Side-chain swaps in a minibinder for a YbaB/EbfC family protein

The target, a YbaB/EbfC family DNA-binding protein from Actinomycetaceae: MSLPSVTLDRIESLLRPNDGAVRREGDVLRRSYSDVIVEVRCREKVLSVSAVSPTVLTDRQDLGAALELAAGPDAGRMLAATSVERTETGGRMRAVFDTVITAGATDTQLLRLLRRSLDICASTVTEQDQRIAELAKERQEAAPEGRTAGGEQA

The starting 68-residue binder: MVRLRRVIVELVELDDDDYVFYVRLPNGRSFYILPDPDIEAAVDAFDEEDKEVVRRYFYRLYRRFFRR

Predicted complex (target, then binder):
């Protein structure tokens, strides 16, 4: 027996009665978690839940920390896949939870999946941003020095 | 593309008693699959080069945990 197809219209109908913050913009559903926006896209074969940090990382050391977090040993412990999304001036932490939908899903399966994956993506981005900020503080504390005031460089 | 590992297929608990399959391909892409008796429909989502491997491991895990 085939299960009902997964479509963005169907997902919107399931989420809207339980979450008035869900907004539809074309082929994307968006939901805010504090200052993190999580997006839901329904492609032909894959339901993609993703979040991108509101923080644009422009400092080279912060970008390096973000890349190491996304590639490091702790990345394999997280349910969402993390990466650094390039921007014109730097990058942002990104989290993705992709689910195969070619077999369809029941309403119960979809609602459970959506609730959990939305939360996972939002919390992952938030936690990674916090970790980057902590690492930045540690770098500043580890290298306090009496730099030359007035911009002299040598 | 660098191949880091073979195909990985695992059972993952999303919430109390709410399980999904996790698939990681040699190219590093990963996907979740809902438990579903129509395994061929789920396998259809993958590129031809990966279908046979995903099918084989998914059948083995599905039988072990959801069928006798």
């Amino acid at each position: 027996m085939s299960l009902p197809s997964v479509t963005l219209d169907r997902i919107e109908s399931l989420l809207r009665p339980n979450d008035g913050a869900v907004r539809r913009e074309g082929d994307v559903l968006r939901r805010s978690y504090s200052d993190v926006i999580v997006e839901v896209r329904c492609r032909e074969k894959v339901l993609s839940v993703s979040a991108v940090s509101p923080t644009v990382l422009t400092d080279r050391q912060d970008l390096g920390a973000a890349l190491e977090l996304a590639a490091g040993p702790d990345a394999g412990r997280m349910l969402a896949a993390t990466s650094v999304e390039r921007t014109e001036t730097g990058g942002r932490m990104r989290a993705v939870f992709d689910t195969v939908i070619t077999a369809g899903a029941t309403d119960t399966q979809l609602l459970r999946l959506l609730r959990r994956s939305l939360d996972i993506c939002a919390s992952t981005v938030t936690e990674q941003d916090q970790r980057i900020a902590e690492l930045a503080k540690e770098r500043q504390e580890a290298a306090p020095e009496g730099r030359t005031a007035g911009g002299e460089q040598a | 593309m660098v191949r880091l590992r073979r195909v990985i297929v695992e059972l993952v608990e999303l919430d109390d008693d709410d399980y999904v399959f996790y698939v990681r391909l040699p190219n590093g892409r990963s996907f979740y699959i809902l438990p579903d008796p129509d395994i061929e429909a789920a396998v259809d989502a993958f590129d031809e080069e990966d279908k046979e491997v995903v099918r084989r491991y998914f059948y083995r895990l599905y039988r072990r945990f959801f069928r006798r």

The site centers on the target strand from Phe97 to Val100, which pairs with the binder's third strand through backbone hydrogen bonds at Tyr32. The target loop holding Thr102 and Ala103 meets the binder's first helix, and a target helix bearing Leu113 and Arg116 meets binder Leu34 and Leu14.

All structures and effects on binding here are computed, and none has been tested experimentally. Each design is made from and compared with the reference, the best binder so far.

Combining Tyr32Trp, Leu34Thr, Asp38Glu and Ala45Lys likely disfavors complex formation strongly. No reliable pose emerges. The swaps enlarge the central ring beside target Phe97, shorten the leucine touching target Leu113 and put a charge near target Val100, but their effects cannot be separated.

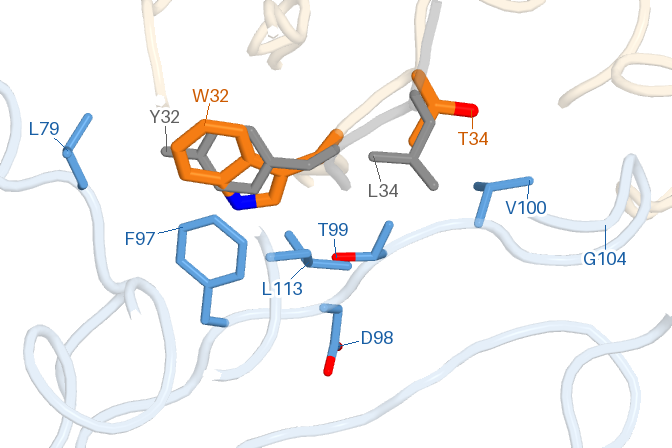
Tyr32Trp and Leu34Thr are overlaid on the earlier pose near target Phe97 and Leu113, with old side chains gray, new ones orange and target residues blue. In every panel, a dashed line is a polar contact in that particular model; the discussion ignores those that don't recur across predictions.

The Asp38Met, Asp44Gly variant is predicted to perform far worse than the reference. The model cannot place it confidently. Asp38 only grazes target Ala103, and Asp44 bonds to target Lys45 through its backbone, so glycine may be loosening the binder helix.

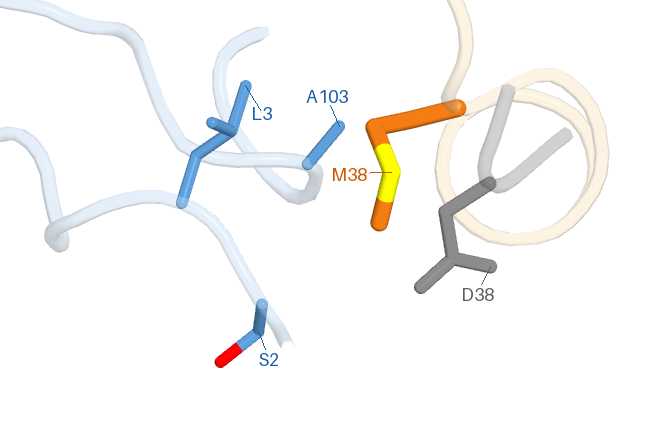
Asp38Met is shown near target Ser2, Leu3 and Ala103.

If Phe31Tyr and Pro37Val are introduced, the predicted verdict for binding is improvement. Tyr31 keeps the old ring's contacts with target Val46 and Val100 and adds Asp98. Where proline had no steady partner, Val37 sits against target Leu3 and Ala103, while binder Asp36 leaves Ala103. The added nonpolar packing plausibly helps, though either swap could be responsible. This becomes the reference.

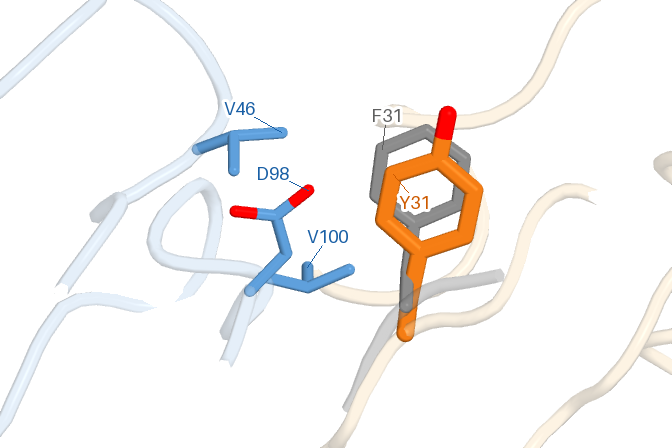
Phe31Tyr is shown with target Val46, Asp98 and Val100.

Asp18Ala with Phe46Leu likely hinders complex formation severely. Ala18 settles against target Arg112, but Leu46 loses the hold phenylalanine had on target Val100. Binder residues 14, 31 and 34 also slip from target Phe97, Val46 and Leu113, respectively. The smaller residue at 46 may unsettle the packing, and removing an acid near target arginines could also cost.

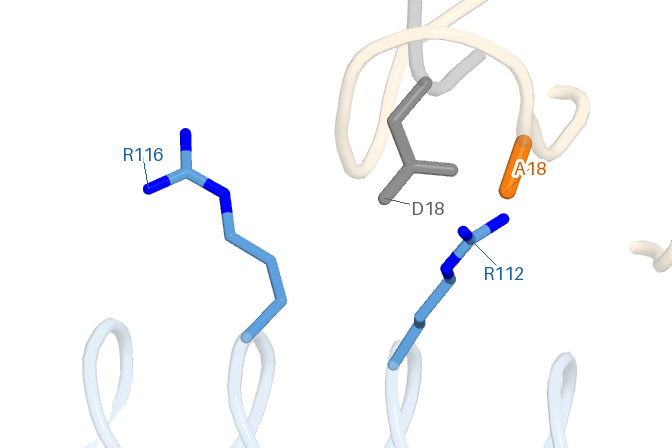
Asp18Ala is shown beside target Arg112 and Arg116.

The variant with Arg24Pro, Val37Met, Ala41Gly and Ala45Thr is expected to fall far below the reference. Its position on the target is uncertain. Proline interrupts a binder strand, and the other swaps alter residues facing target Val100 to Ala103, so several causes are possible.

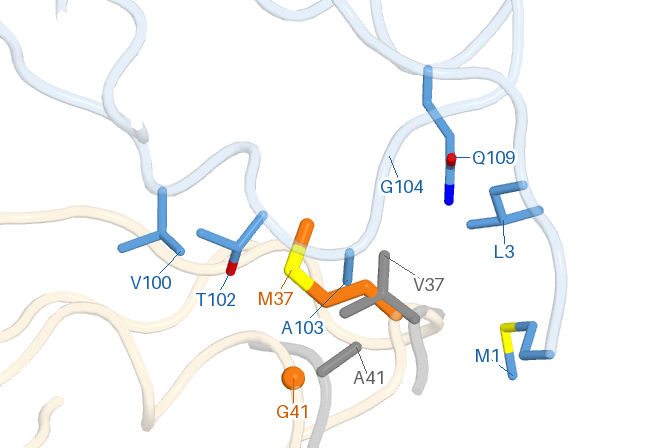
Val37Met and Ala41Gly are shown near target Leu3, Thr102 and Ala103.

With Ala41Lys alone, the modeled verdict is improvement. Lysine keeps the backbone bond to target Thr102 and the contact with Ala103, and reaches far enough to hydrogen-bond with target Ser2, a plausible source of the gain. Binder Asp44 now rests on Thr102, while Ala45 leaves both it and target Lys45. The reference now includes Lys41.

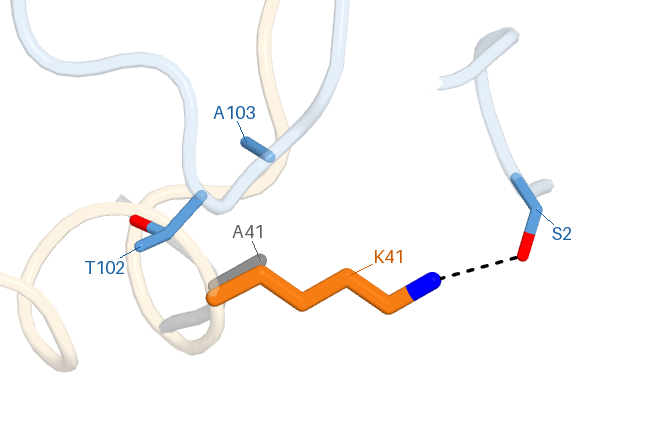
Ala41Lys is shown with target Ser2, Thr102 and Ala103.

Leu4Ala likely leaves complex formation unaffected. Neither side chain at this binder loop position makes steady contact with the target, and the swap is not kept.

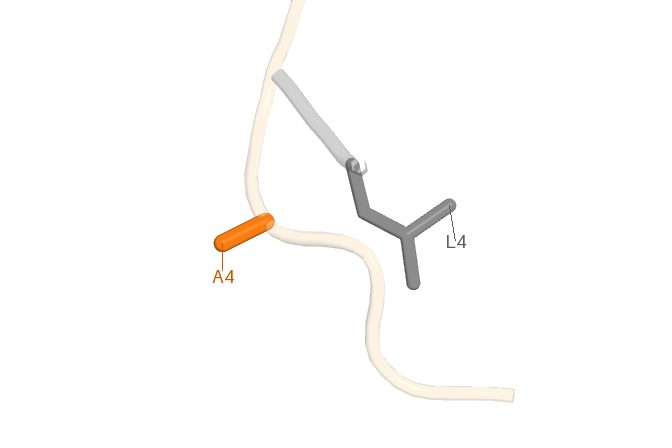
Leu4Ala is shown with the old binder overlaid on the new pose and no target residue close enough to draw.

Against the target, the Tyr32Ala variant is predicted to match the reference. Alanine loses the hydrogen bond to the backbone of target Leu79 but retains the strand pairing and contacts with target Phe97 and Thr99. Binder Tyr22 takes over the bond and, with Val12, covers Leu79, which may compensate. Binder Leu14 leaves Phe97. The reference keeps Tyr32.

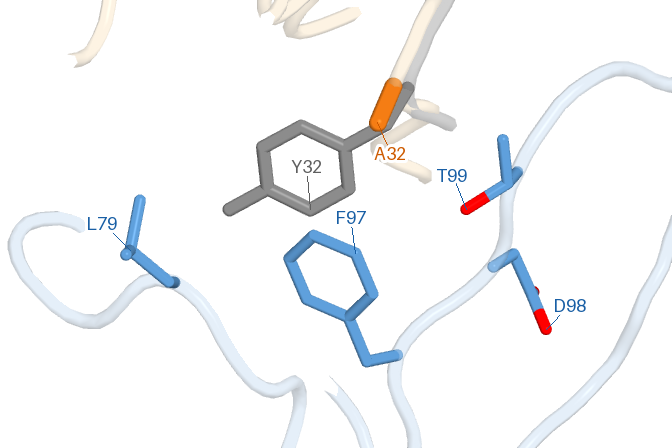
Tyr32Ala is shown with target Leu79 and Phe97 to Thr99.

If Leu14Met, Ser30Pro, Ala42Val and Phe46Thr are introduced, the computed verdict is severe impairment. No dependable complex forms in the model. Proline can disrupt the binder's pairing strand, valine suits helices less than alanine does, and threonine removes a ring from target Val100. No single cause stands out.

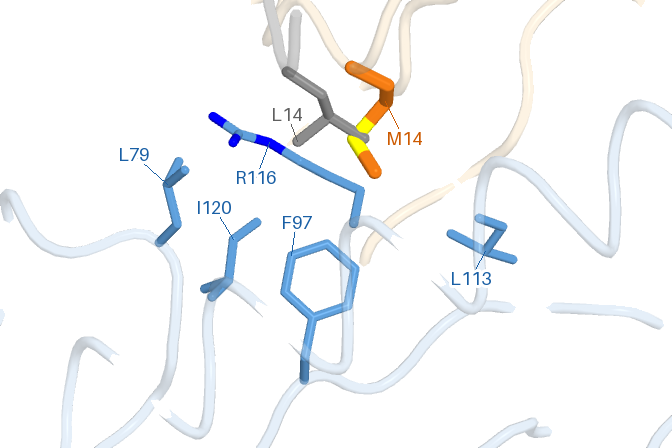
Leu14Met is shown near target Phe97, Arg116 and Ile120.

Ala45Tyr likely makes little difference to complex formation. The ring extends this position's contacts from target Val100 to Lys45 and Val46, but binder Asp44 loses its bond to Lys45 and its contact with target Thr102. Gains and losses may cancel, and Ala45 stays.

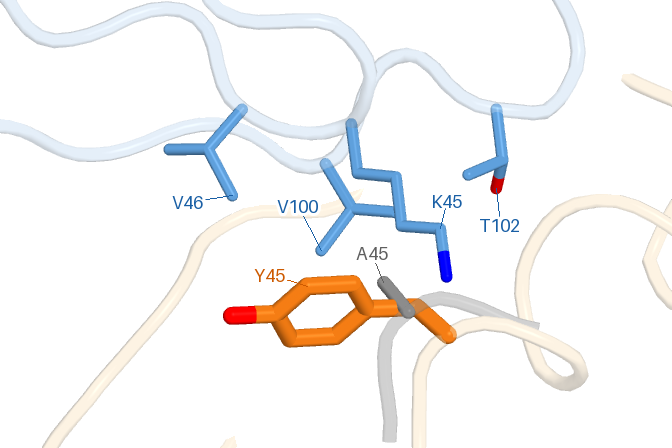
Ala45Tyr is shown with target Lys45, Val46, Val100 and Thr102.

The variant with Ile33Leu, Asp38Asn, Lys41Asp and Phe46Ser is modeled as far poorer than the reference. It has no trustworthy pose. The lysine that reached target Ser2 becomes a short acid, and two nonpolar residues on target Val100 are replaced, any of which could matter.

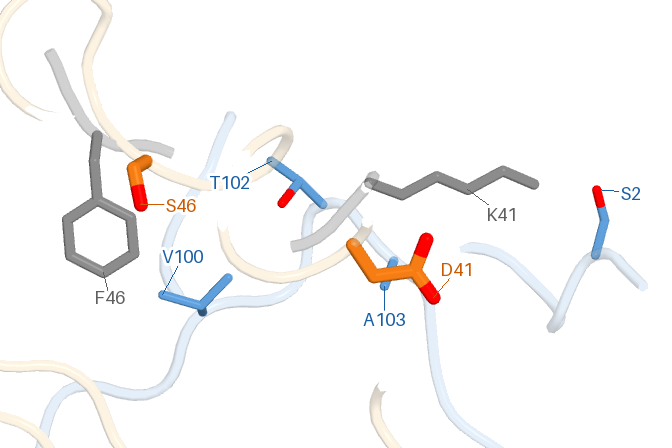
Lys41Asp and Phe46Ser are overlaid on the earlier pose near target Ser2, Val100 and Thr102.

With Leu14Ile and Val37Tyr, the expected verdict is impairment. Ile14 trades target Phe97 for Leu79 and Ile120 and loses its backbone bond to Arg116. Tyr37 leaves target Leu3 and hydrogen-bonds to the target backbone at Val100, Ile101, Ala103 and Gly104. Binder Asp18, Tyr31 and Leu34 lose contacts with target Arg112, Asp98 and Leu113, respectively. The new bonds apparently do not repay the disturbed packing, and neither swap is kept.

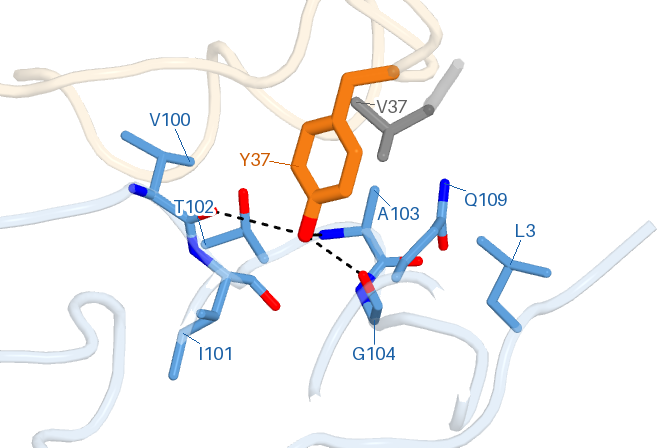
Val37Tyr is shown with target Leu3 and Val100 to Gly104.

Together, Tyr32Pro, Ile33Val, Leu34Gln and Phe46Lys likely disfavor complex formation heavily. The model finds no convincing arrangement. Proline lacks the backbone NH used in pairing with the target strand, while glutamine and lysine bring polar groups to target Leu113 and Val100. These are suspects only.

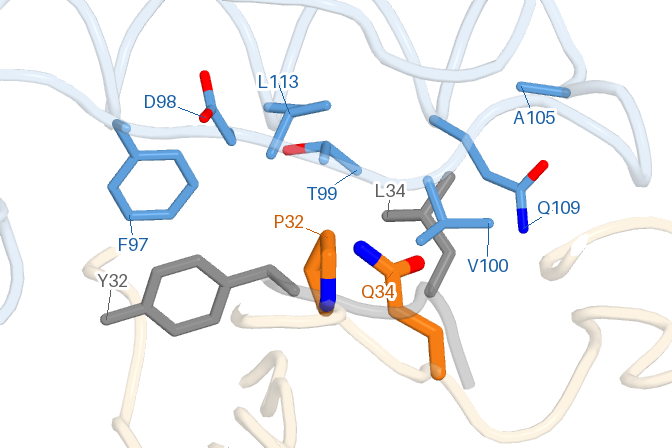
Tyr32Pro and Leu34Gln are overlaid on the earlier pose near target Phe97 to Val100 and Leu113.

The Asp18Glu, Val37Leu, Lys41Gly, Ala45Gln variant is predicted to trail the reference by a wide margin. Its docking is unresolved. Glycine cannot reach target Ser2 and may soften the binder helix, but the residues touching target Arg112, Leu3 and Val100 change too.

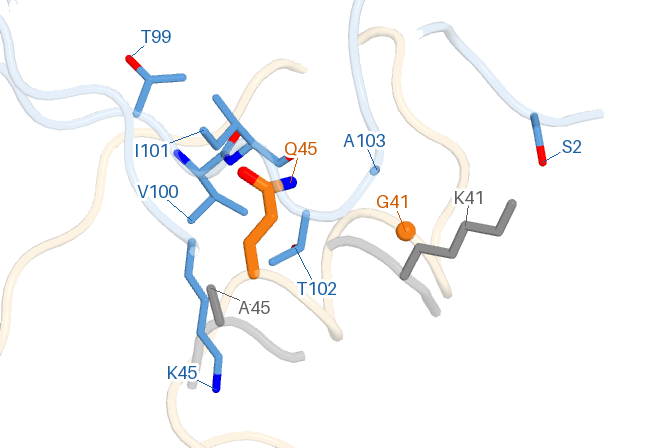
Ala45Gln and Lys41Gly are overlaid on the earlier pose near target Ser2, Val100 and Thr102.

If Ser30Gln is introduced, the predicted verdict is no change. Serine only brushes target Ala81 and Asp98, whereas glutamine lies against Ala81 and bonds to the backbone of target Leu79. These contacts bring no evident benefit, and Ser30 stays.

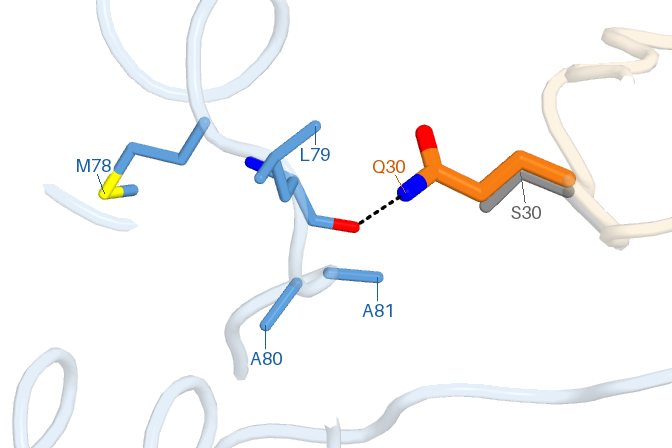
Ser30Gln is shown with target Met78 to Ala81.

Tyr32Trp on its own likely disfavors complex formation strongly. Tryptophan preserves the strand pairing and the bond to target Leu79, and adds packing there. Binder Leu14 leaves target Phe97, but that also happens with the tolerated alanine. The contacts do not explain the drop, though the larger ring may strain the fit.

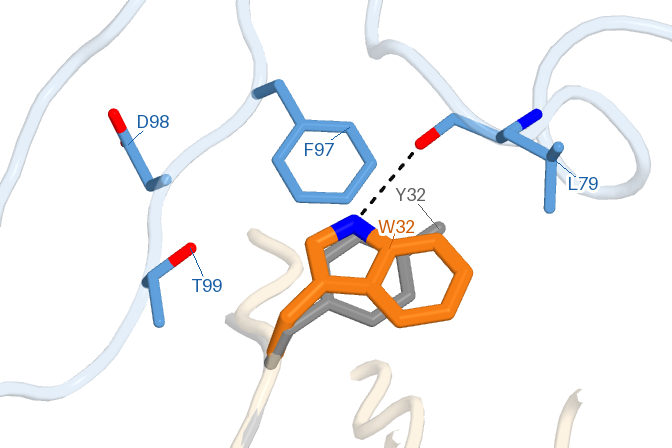
Tyr32Trp is shown with target Leu79 and Phe97 to Thr99.

The Ser30Thr, Arg67Gly variant is expected to perform on par with the reference. Threonine, like serine, only skims target Ala81 and Asp98, and binder position 67 has no steady partner either way. Neither swap is kept.

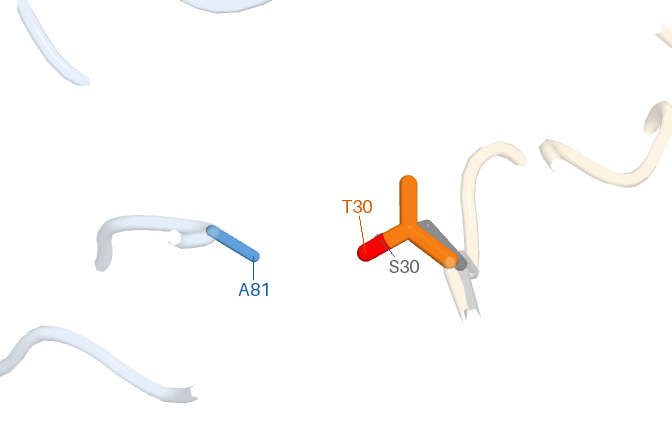
Ser30Thr is shown beside target Ala81.

With Ala42Gly, the modeled verdict is severe impairment. The backbone bond to target Thr102 survives, and binder Ala45 even regains target Lys45, so the contacts offer no explanation. Glycine may destabilize the helix that presents this bond.

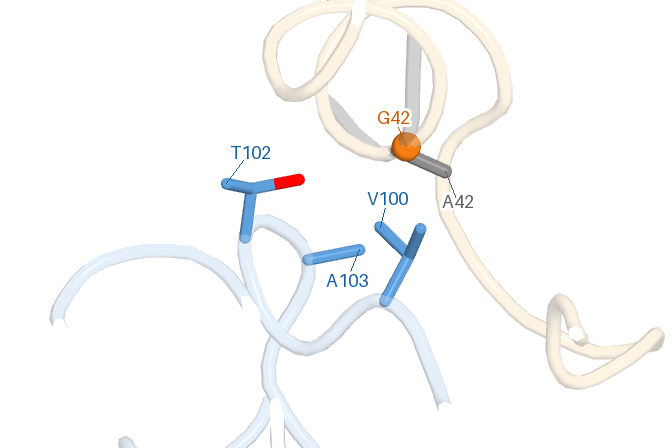
Ala42Gly is shown with target Val100, Thr102 and Ala103.

Combining Leu14Val, Asp15Gly, Asp17Gly and Tyr22Arg likely favors complex formation. Val14 gives up the backbone bond to target Arg116 but still touches it and Phe97, and adds Ile120. Arg22 bonds to the backbone of target Met78, where tyrosine had no steady contact. Gly15 only grazes Arg116, and Gly17 has no steady partner. Binder Asp18 gains a salt bridge with Arg116, Val12 meets target Leu79, and Asp36 makes a backbone bond to target Gln109. The glycines may let this edge resettle, but no swap can be credited alone. All four are carried forward.

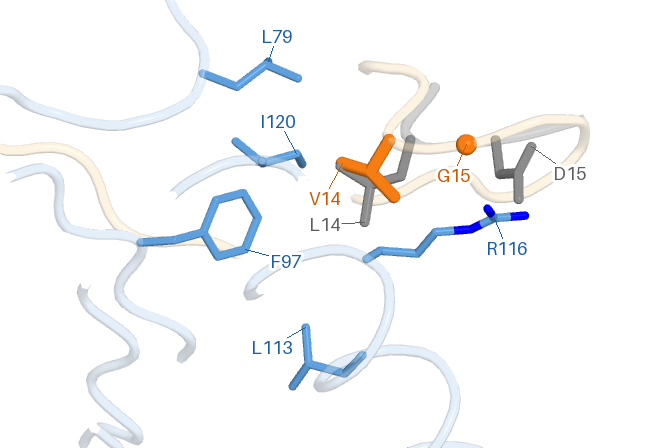
Leu14Val and Asp15Gly are shown near target Phe97, Arg116 and Ile120.

The best design overall carries Leu14Val, Asp15Gly, Asp17Gly, Tyr22Arg, Phe31Tyr, Pro37Val and Ala41Lys. It has a confidently modeled interface and is predicted to bind far better than the starting binder.

Its sequence: MVRLRRVIVELVEVGDGDYVFRVRLPNGRSYYILPDVDIEKAVDAFDEEDKEVVRRYFYRLYRRFFRR

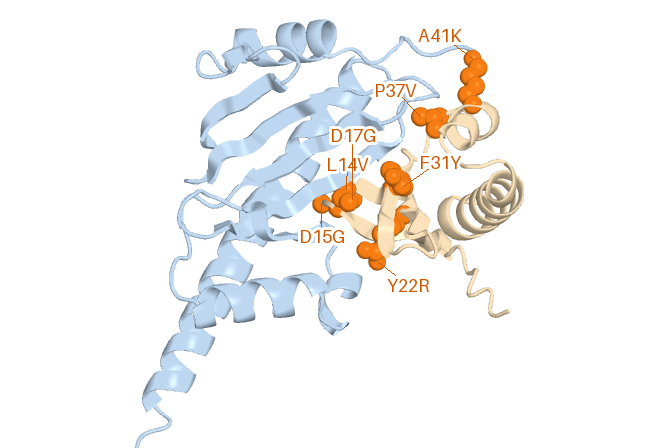
The whole final complex shows the target in pale blue, the binder in pale orange and side chains that differ from the start as orange spheres.

For this target, the predictions favor a binder strand paired with target Asp98 and Val100 through position 32, where tyrosine or alanine serves. Around it they favor nonpolar packing: binder Ile33, Ala45 and Phe46 on target Val100, Tyr31 on Val46, Leu34 on Leu113, Val14 on Phe97 and Ile120, and Val37 on Leu3 and Ala103. The binder helix holds target Thr102 by backbone bonds, and single swaps support lysine at 41, reaching target Ser2, and alanine over glycine at 42. An acid at binder position 18 facing target Arg116 and an arginine at 22 facing the Met78 backbone belong to the best model, though neither is isolated.

The predictions argue most directly against tryptophan at 32 and glycine at 42. Prolines in the binder strands, other glycines in its helix and replacements for Phe46 appear only in poorly performing combinations, so they call for caution. Extra contacts from binder positions 30 and 45 bring no predicted gain.